The target is an Asp23/Gls24 family envelope stress response protein from a Chloroflexota bacterium, or possibly one domain of it.

Target sequence: MSEQLGTVTVAPDVIREIVRQTARAIPGVARMDTFQSPRVNRLLTARAATGIALDLDADLATIDLFIIAEPDAPMLSLGQTLQREIQRAVEDGLGMSVKQINVHIEDVADRFATTPE

Starting nanobody, numbered sequentially along the chain: QVKLEESGGGLVQAGGSLRLSCAASERLSNFAALAWFRQAPGAEREFVAVIIFSDGNTYYADSVKGRFTISRDNAKVTVYLQMNNLKREDTAVYFCAVFRRRGLLLSGDRKTYWGQGTQVTVSS

In silico complex, binder last:
Amino acid sequence: MSEQLGTVTVAPDVIREIVRQTARAIPGVARMDTFQSPRVNRLLTARAATGIALDLDADLATIDLFIIAEPDAPMLSLGQTLQREIQRAVEDGLGMSVKQINVHIEDVADRFATTPE
Amino acid sequence: QVKLEESGGGLVQAGGSLRLSCAASERLSNFAALAWFRQAPGAEREFVAVIIFSDGNTYYADSVKGRFTISRDNAKVTVYLQMNNLKREDTAVYFCAVFRRRGLLLSGDRKTYWGQGTQVTVSS
Repeated sequence: MSEQLGTVTVAPDVIREIVRQTARAIPGVARMDTFQSPRVNRLLTARAATGIALDLDADLATIDLFIIAEPDAPMLSLGQTLQREIQRAVEDGLGMSVKQINVHIEDVADRFATTPE
Repeated sequence: QVKLEESGGGLVQAGGSLRLSCAASERLSNFAALAWFRQAPGAEREFVAVIIFSDGNTYYADSVKGRFTISRDNAKVTVYLQMNNLKREDTAVYFCAVFRRRGLLLSGDRKTYWGQGTQVTVSS
């Protein structure tokens, strides 16, 4: 977990969980893009565990979201919906400022796979 | 300065239930959210649950989803964590934390305030 010098007012784990659950609720998102990591660096471990990279400067957030999309998802509108809904959840819910939300569609789910989420 | 007082911890058998309380020294509407965290011996502190006061939305760590429920009582200025079907891996010190709303005039006074923690021990 990377914390900036100065005041960090909202715990990064809370932000990541709100972002993760908001993203998973959006139609077209199959799952977060996660992987196992043996690293001890908490920031890299959090990205691996959650599919979210978070850079905080006081209350100003840059959020990188890494997802696996459903096979028939309309990719442009999916990305725009994700940006809008995550901004709403973070800004309106937590009162933080959002500098940037980057959506990375890393892969498309297998049409016949049944993955619990 | 905000003061938080956790209570309700203790020793419980696996499969049992506990309800934790976090009483705040000022009205809950002054905060954006209240979260529960836990820390087991030798481990890093981990997120458990959060309630967002503006809309009532709740969020849970995957490890507790379906077993834990966070709720509030504005009149008692208290947030609860109902913990059901407890497991040995739930053994930890549980902390509540609050996050102030962003002030329109005083953006730099947002702080996280932590309680001192309450021990939860789940025996087999």

All structures and outcomes here are computed predictions, not measurements of affinity.

Q: What do the binder mutations A32E, F99I and R110N do to the starting design, our initial reference?

A: Predicted affinity decreases sharply. In the reference, CDR1's Ala32 grazes target Gly93 and Leu94, while in CDR3 Phe99 packs against target Val10, Ala11 and Val14 and Arg110 forms a salt bridge with target Asp59. The design has no reliable pose, but shrinking the side chain on that hydrophobic patch may contribute.

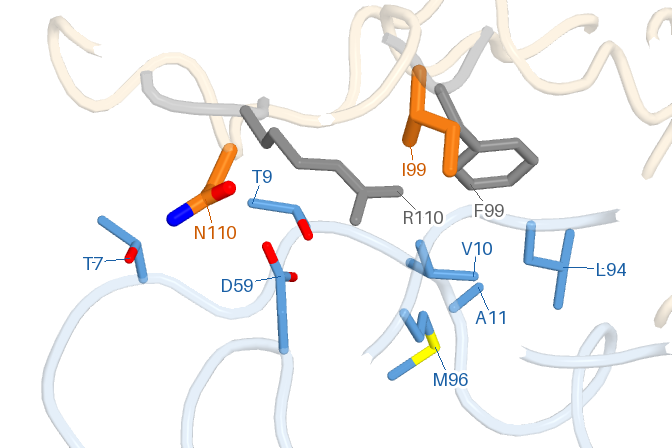
F99I and R110N overlaid on the reference pose near target Val10, Ala11 and Asp59, with old side chains gray, new ones orange and target residues blue. These views use one predicted model apiece and draw its polar contacts as dashes; some don't hold up in repeat predictions, and the text doesn't count them.

Q: How does CDR2 respond to I52L, S54R and D55N?

A: This design scores above the reference and replaces it. Leu52 keeps isoleucine's contact with target Gly93 and adds Ile18. Where serine only brushed the target, Arg54 hydrogen-bonds to the Asp92 backbone and lies along Gly93, Leu94 and Gly95. Asn55 makes only faint contact. The pose shifts, and binder Arg110 loses its salt bridge. The added packing plausibly outweighs that loss, though no mutation can be credited alone.

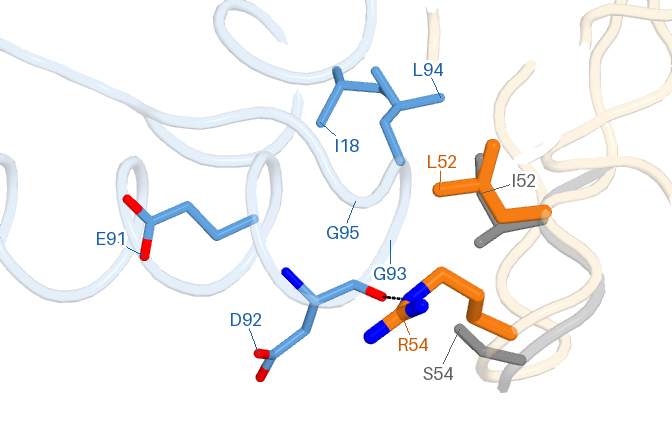
S54R and I52L with target Ile18 and the stretch from Glu91 to Gly95.

Q: What follows from Y59R, F99V and L105F?

A: They are predicted to impair binding severely. Binder Tyr59 had rested on target Ile18 and Gln21, Phe99 on Val10 and Val14, and Leu105 on Leu56 and Met96. No dependable pose emerges, but removing the aromatic rings at 59 and 99 probably costs packing.

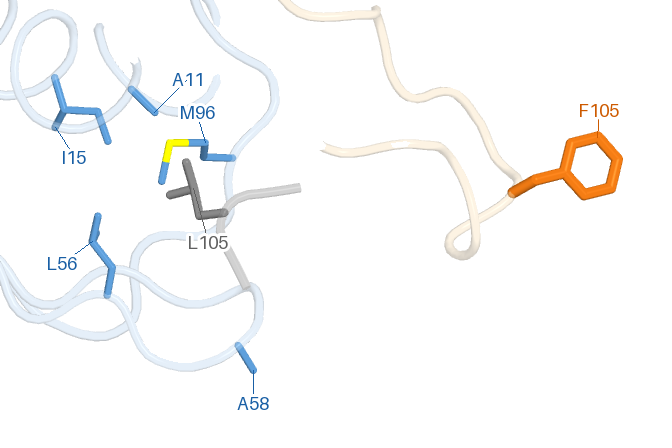
L105F overlaid on the reference pose near target Leu56 and Met96.

Q: How do the CDR3 mutations L106V and T112F fare?

A: The design scores below the reference. Val106 loses leucine's light contact with target Ala58 and Asp59. Phe112 sits on target Ala11, whereas threonine sat on Val10. As the pose shifts, binder Phe37 and Trp114 also leave Val10, suggesting that this valine is worth covering.

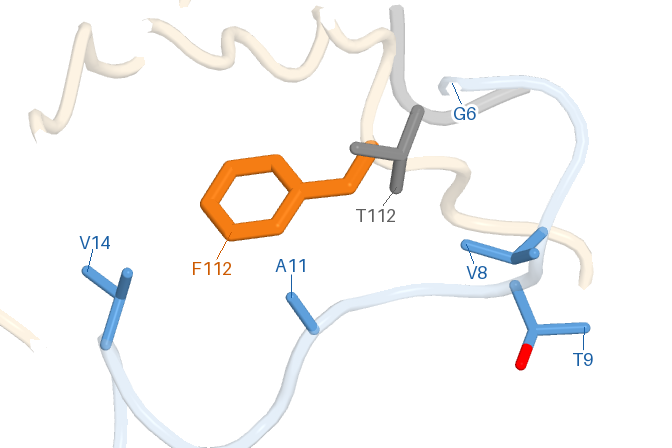
T112F near target Thr9 and Ala11, with the old binder overlaid on the new pose.

Q: What about N55T, F99R and T112N?

A: Predicted affinity falls steeply, and the binder docks differently. Arg99 hydrogen-bonds to the target's Asp92 backbone instead of covering Val10 and Val14. Asn112 also leaves Val10, and Thr55 has no lasting contact. A charged side chain at 99 seems poorly suited to the nonpolar patch.

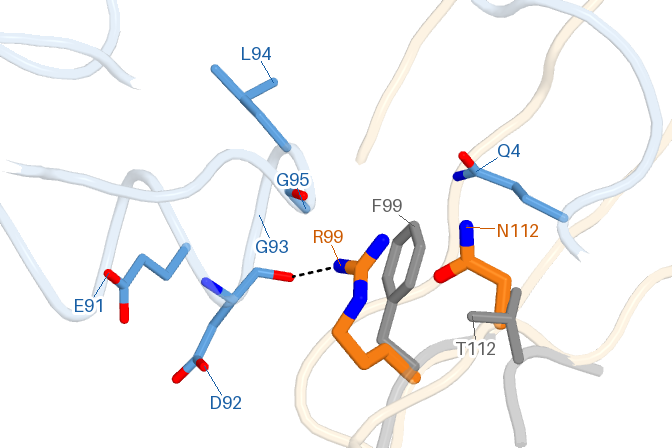
F99R and T112N with target Glu91 to Gly95, the old binder overlaid on the new pose.

Q: Where do R54H, R102T and R110Y leave the design?

A: It scores below the reference. In a shifted pose, His54 touches target Asp92 but lacks arginine's backbone hydrogen bond and its packing along Gly93 to Gly95, a likely cost. Binder position 102 has no stable contact before or after. Tyr110 gains target Met96 while binder Leu105 loses it.

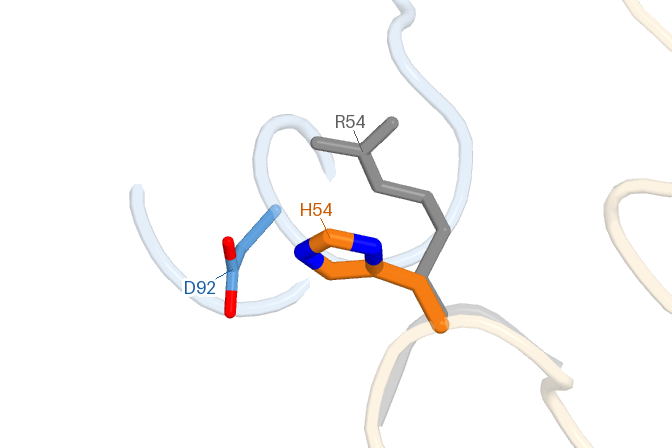
R54H beside target Asp92, with the old binder overlaid on the new pose.

Q: What happens with L106S, G108R and T112D in CDR3?

A: Predicted affinity increases, making this the reference. Thr112 simply packed against target Val10, whereas Asp112 packs against Thr9 and Val10 and hydrogen-bonds to their backbone. A carboxylate is a good partner for exposed backbone NH groups. Neither Ser106 nor Arg108 holds a contact, so Asp112 is the likeliest contributor, though it is not tested alone.

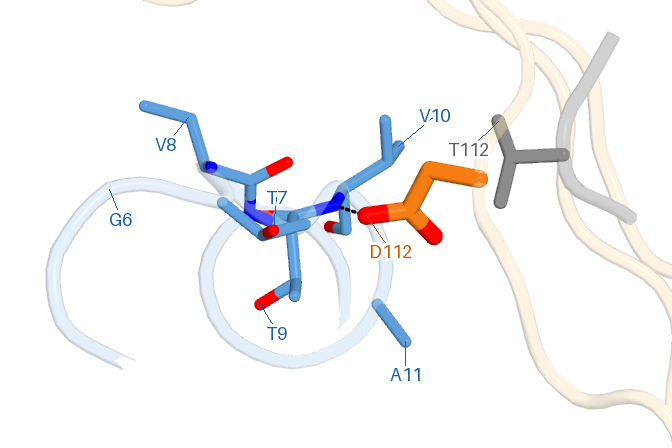
T112D beside the target segment from Gly6 to Ala11.

Q: What is the effect of the conservative mutations R54K, Y59F and V98I?

A: They are predicted to impair binding. Phe59 preserves tyrosine's packing on target Ile18 and Gln21, and Ile98 loses only a glancing contact with Val10. Lys54, however, merely skims target Glu91 to Gly93, without arginine's hydrogen bond. This suggests that positive charge alone is not enough at 54.

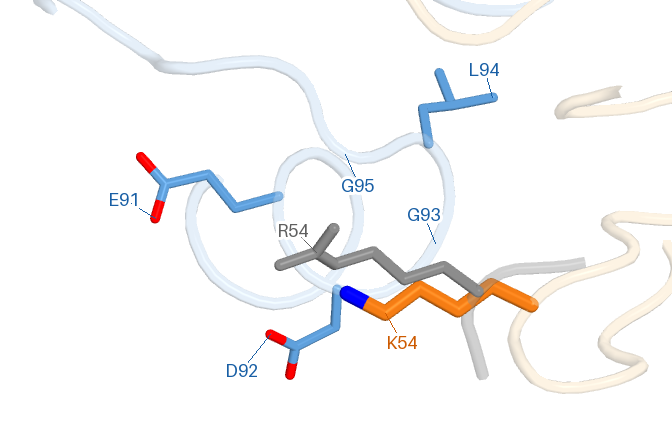
R54K beside target Glu91 to Gly95.

Q: What comes of A35F in CDR1 with A97W in CDR3?

A: The design scores far below the reference. Binder Ala35 had lain just within reach of target Val10 and Val14, and Ala97 had packed against Val10. The model cannot place the new binder with confidence, perhaps because large rings do not fit where methyl groups sat.

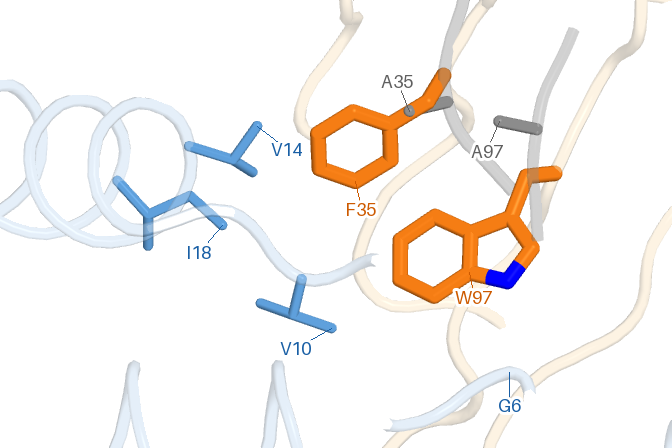
A35F and A97W near target Val10 and Val14.

Q: How do L52I, R54S and N55S compare with the reference?

A: Predicted affinity drops greatly. Ile52 retains target Gly93 but loses Ile18 and Leu94. Ser54 still hydrogen-bonds to the Asp92 backbone, without arginine's packing, and Ser55 loses a faint contact. The pose shifts, drawing binder Phe99 off target Ala11 and Leu94. The hydrogen bond apparently cannot make up for thinner packing.

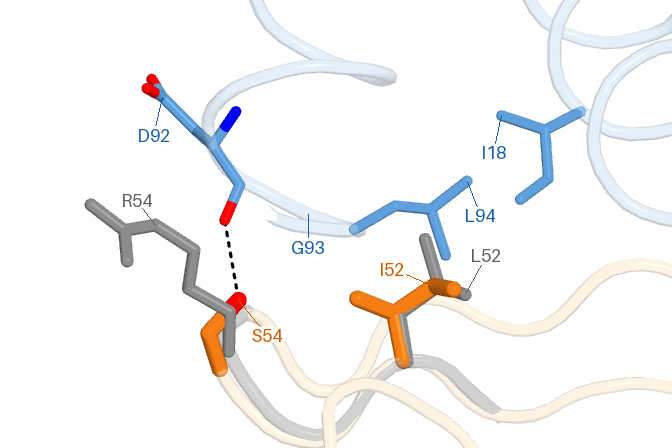
R54S and L52I near target Ile18 and Asp92 to Leu94, with the old binder overlaid on the new pose.

Q: What results from A32Y, L52K and D112N?

A: The design scores well below the reference and yields no trustworthy pose. It adds bulk beside target Gly93 and Leu94, puts a charge where Leu52 met Ile18 and Leu94, and neutralizes the binder's carboxylate at the Thr9 and Val10 backbone. Any of these could matter.

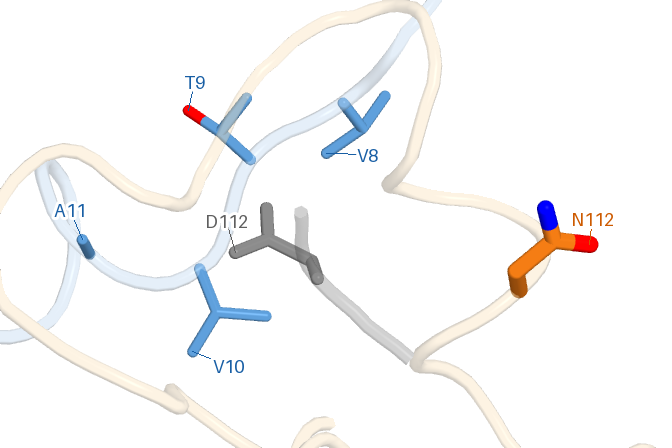
D112N overlaid on the reference pose near target Thr9 and Val10.

Q: And L52I, F99S and G103A?

A: A large decrease in affinity is predicted. Ile52 again misses target Ile18. Ser99 still meets Val10 and Ala11 but cannot reach Val14 or Leu94 as phenylalanine did, and Ala103 only grazes target Leu5. The pose shifts and binder Arg54 loses its hydrogen bond, so lost hydrophobic cover may unsettle neighboring contacts.

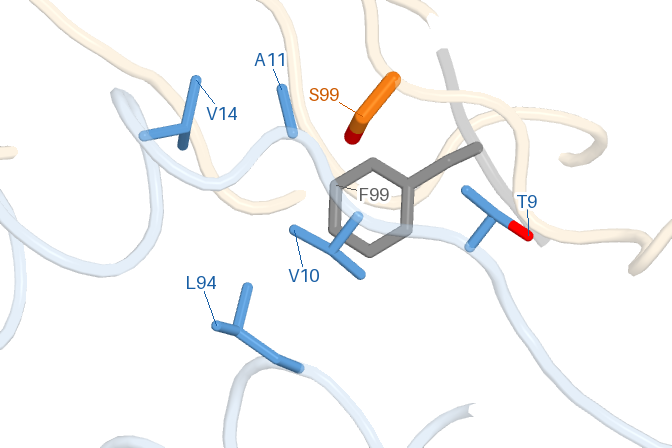
F99S with target Val10, Ala11, Val14 and Leu94.

Q: What do A32F, V50I and Y59H bring?

A: They are predicted to impair binding greatly, and no convincing pose is found. In CDR2, Val50 had packed against target Val14, and Tyr59 against Ile18 and Gln21. Extra bulk at 32 or 50 might crowd the interface, and histidine offers less nonpolar surface, but the cause is unresolved.

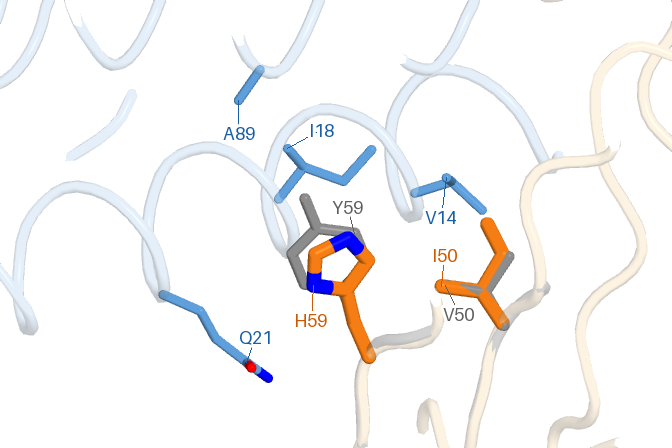
Y59H and V50I overlaid on the reference pose near target Val14, Ile18 and Gln21.

Q: How does a design with L52Y, R101L and D112L score?

A: Far below the reference, with its placement uncertain. Tyrosine may be too large for leucine's spot among target Ile18, Gly93 and Leu94, and the Leu112 side chain cannot make aspartate's hydrogen bonds. Binder Arg101 had only slight contact with target Leu94 and Gly95.

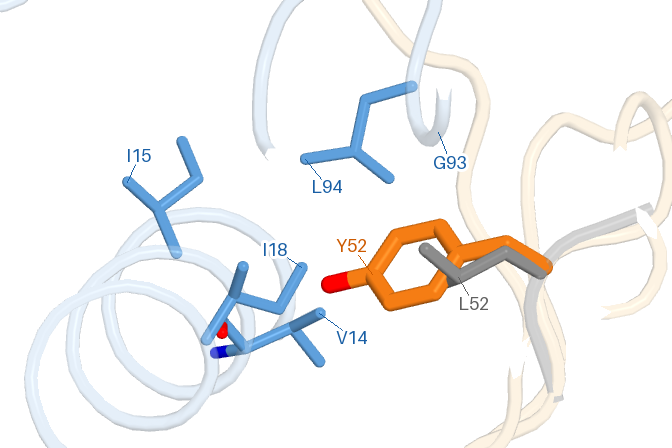
L52Y overlaid on the reference pose near target Ile18, Gly93 and Leu94.

Q: What changes with R54N and D112R?

A: Predicted affinity decreases. Asn54 keeps the hydrogen bond to target Asp92 and most of the packing, but falls short of Gly95. Arg112 gives up Thr9 and Val10 and just brushes target Thr7 as the pose shifts. Replacing a hydrogen-bond acceptor with a donor probably suits that backbone poorly.

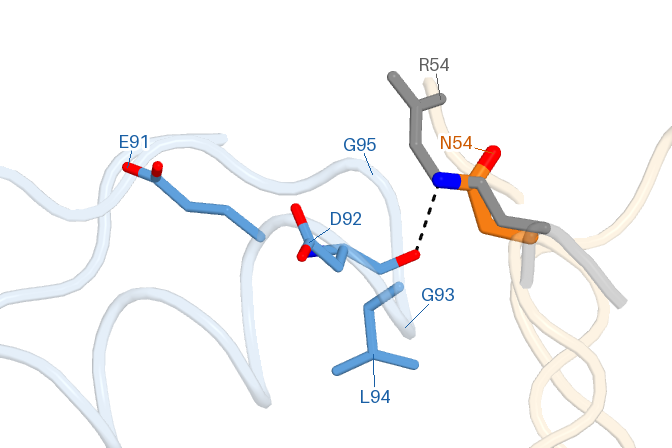
R54N beside target Glu91 to Gly95.

Q: What do R102Y and L104G do in CDR3?

A: They are predicted to improve binding and are carried forward. In the current reference, Arg102 forms a salt bridge with target Asp59. Tyr102 instead packs against Asp59, Leu94 and Met96, and covering these nonpolar neighbors may be worth more than the charge pair. Position 104 has no persistent contact either way, though glycine could help the loop bend.

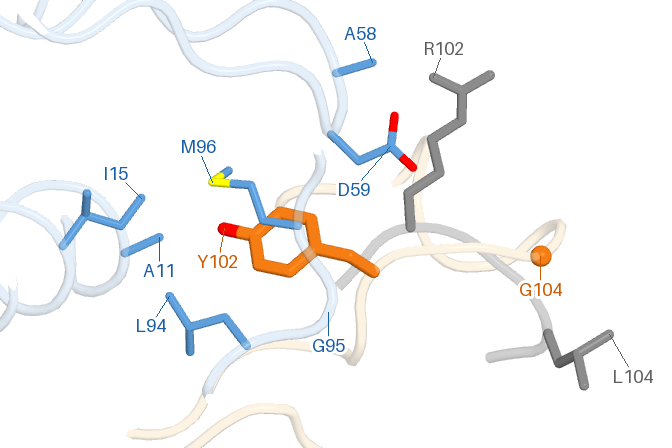
R102Y and L104G near target Asp59, Leu94 and Met96.

This design is the best overall, scoring far above the start with a confidently modelled interface. It carries I52L, S54R, D55N, R102Y, L104G, L106S, G108R and T112D.

Final sequence: QVKLEESGGGLVQAGGSLRLSCAASERLSNFAALAWFRQAPGAEREFVAVILFRNGNTYYADSVKGRFTISRDNAKVTVYLQMNNLKREDTAVYFCAVFRRYGGLSSRDRKDYWGQGTQVTVSS

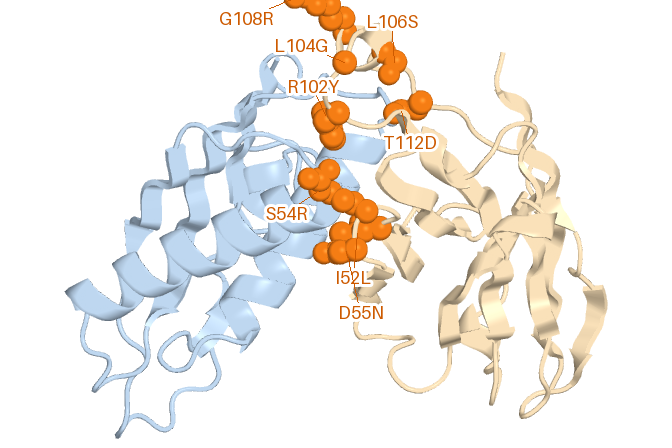
The final complex, with the target pale blue, the binder pale orange and side chains that differ from the start as orange spheres.

Q: What does this target want from a binder?

A: The predictions favor close hydrophobic cover of target Val10, Ala11, Val14, Ile18 and Leu94. The binder supplies it through Phe99, Leu52, Val50, an aromatic ring at 59, a small Ala97, and framework Phe37 and Trp114. At the edges, they favor Arg54 along the target's Asp92 to Gly95 stretch, Asp112 against the backbone at Val10, and Tyr102 over Leu94 and Met96. Framework Arg45 pairs with target Asp13 and framework Asp62 with Arg20 and Arg24, though neither position was varied.

The predictions disfavor designs with smaller or charged residues at binder position 99, larger ones at 32, 35 or 97, or replacements for Leu52, Arg54 and Asp112. Since mutations always came in groups, each single-position preference remains an inference.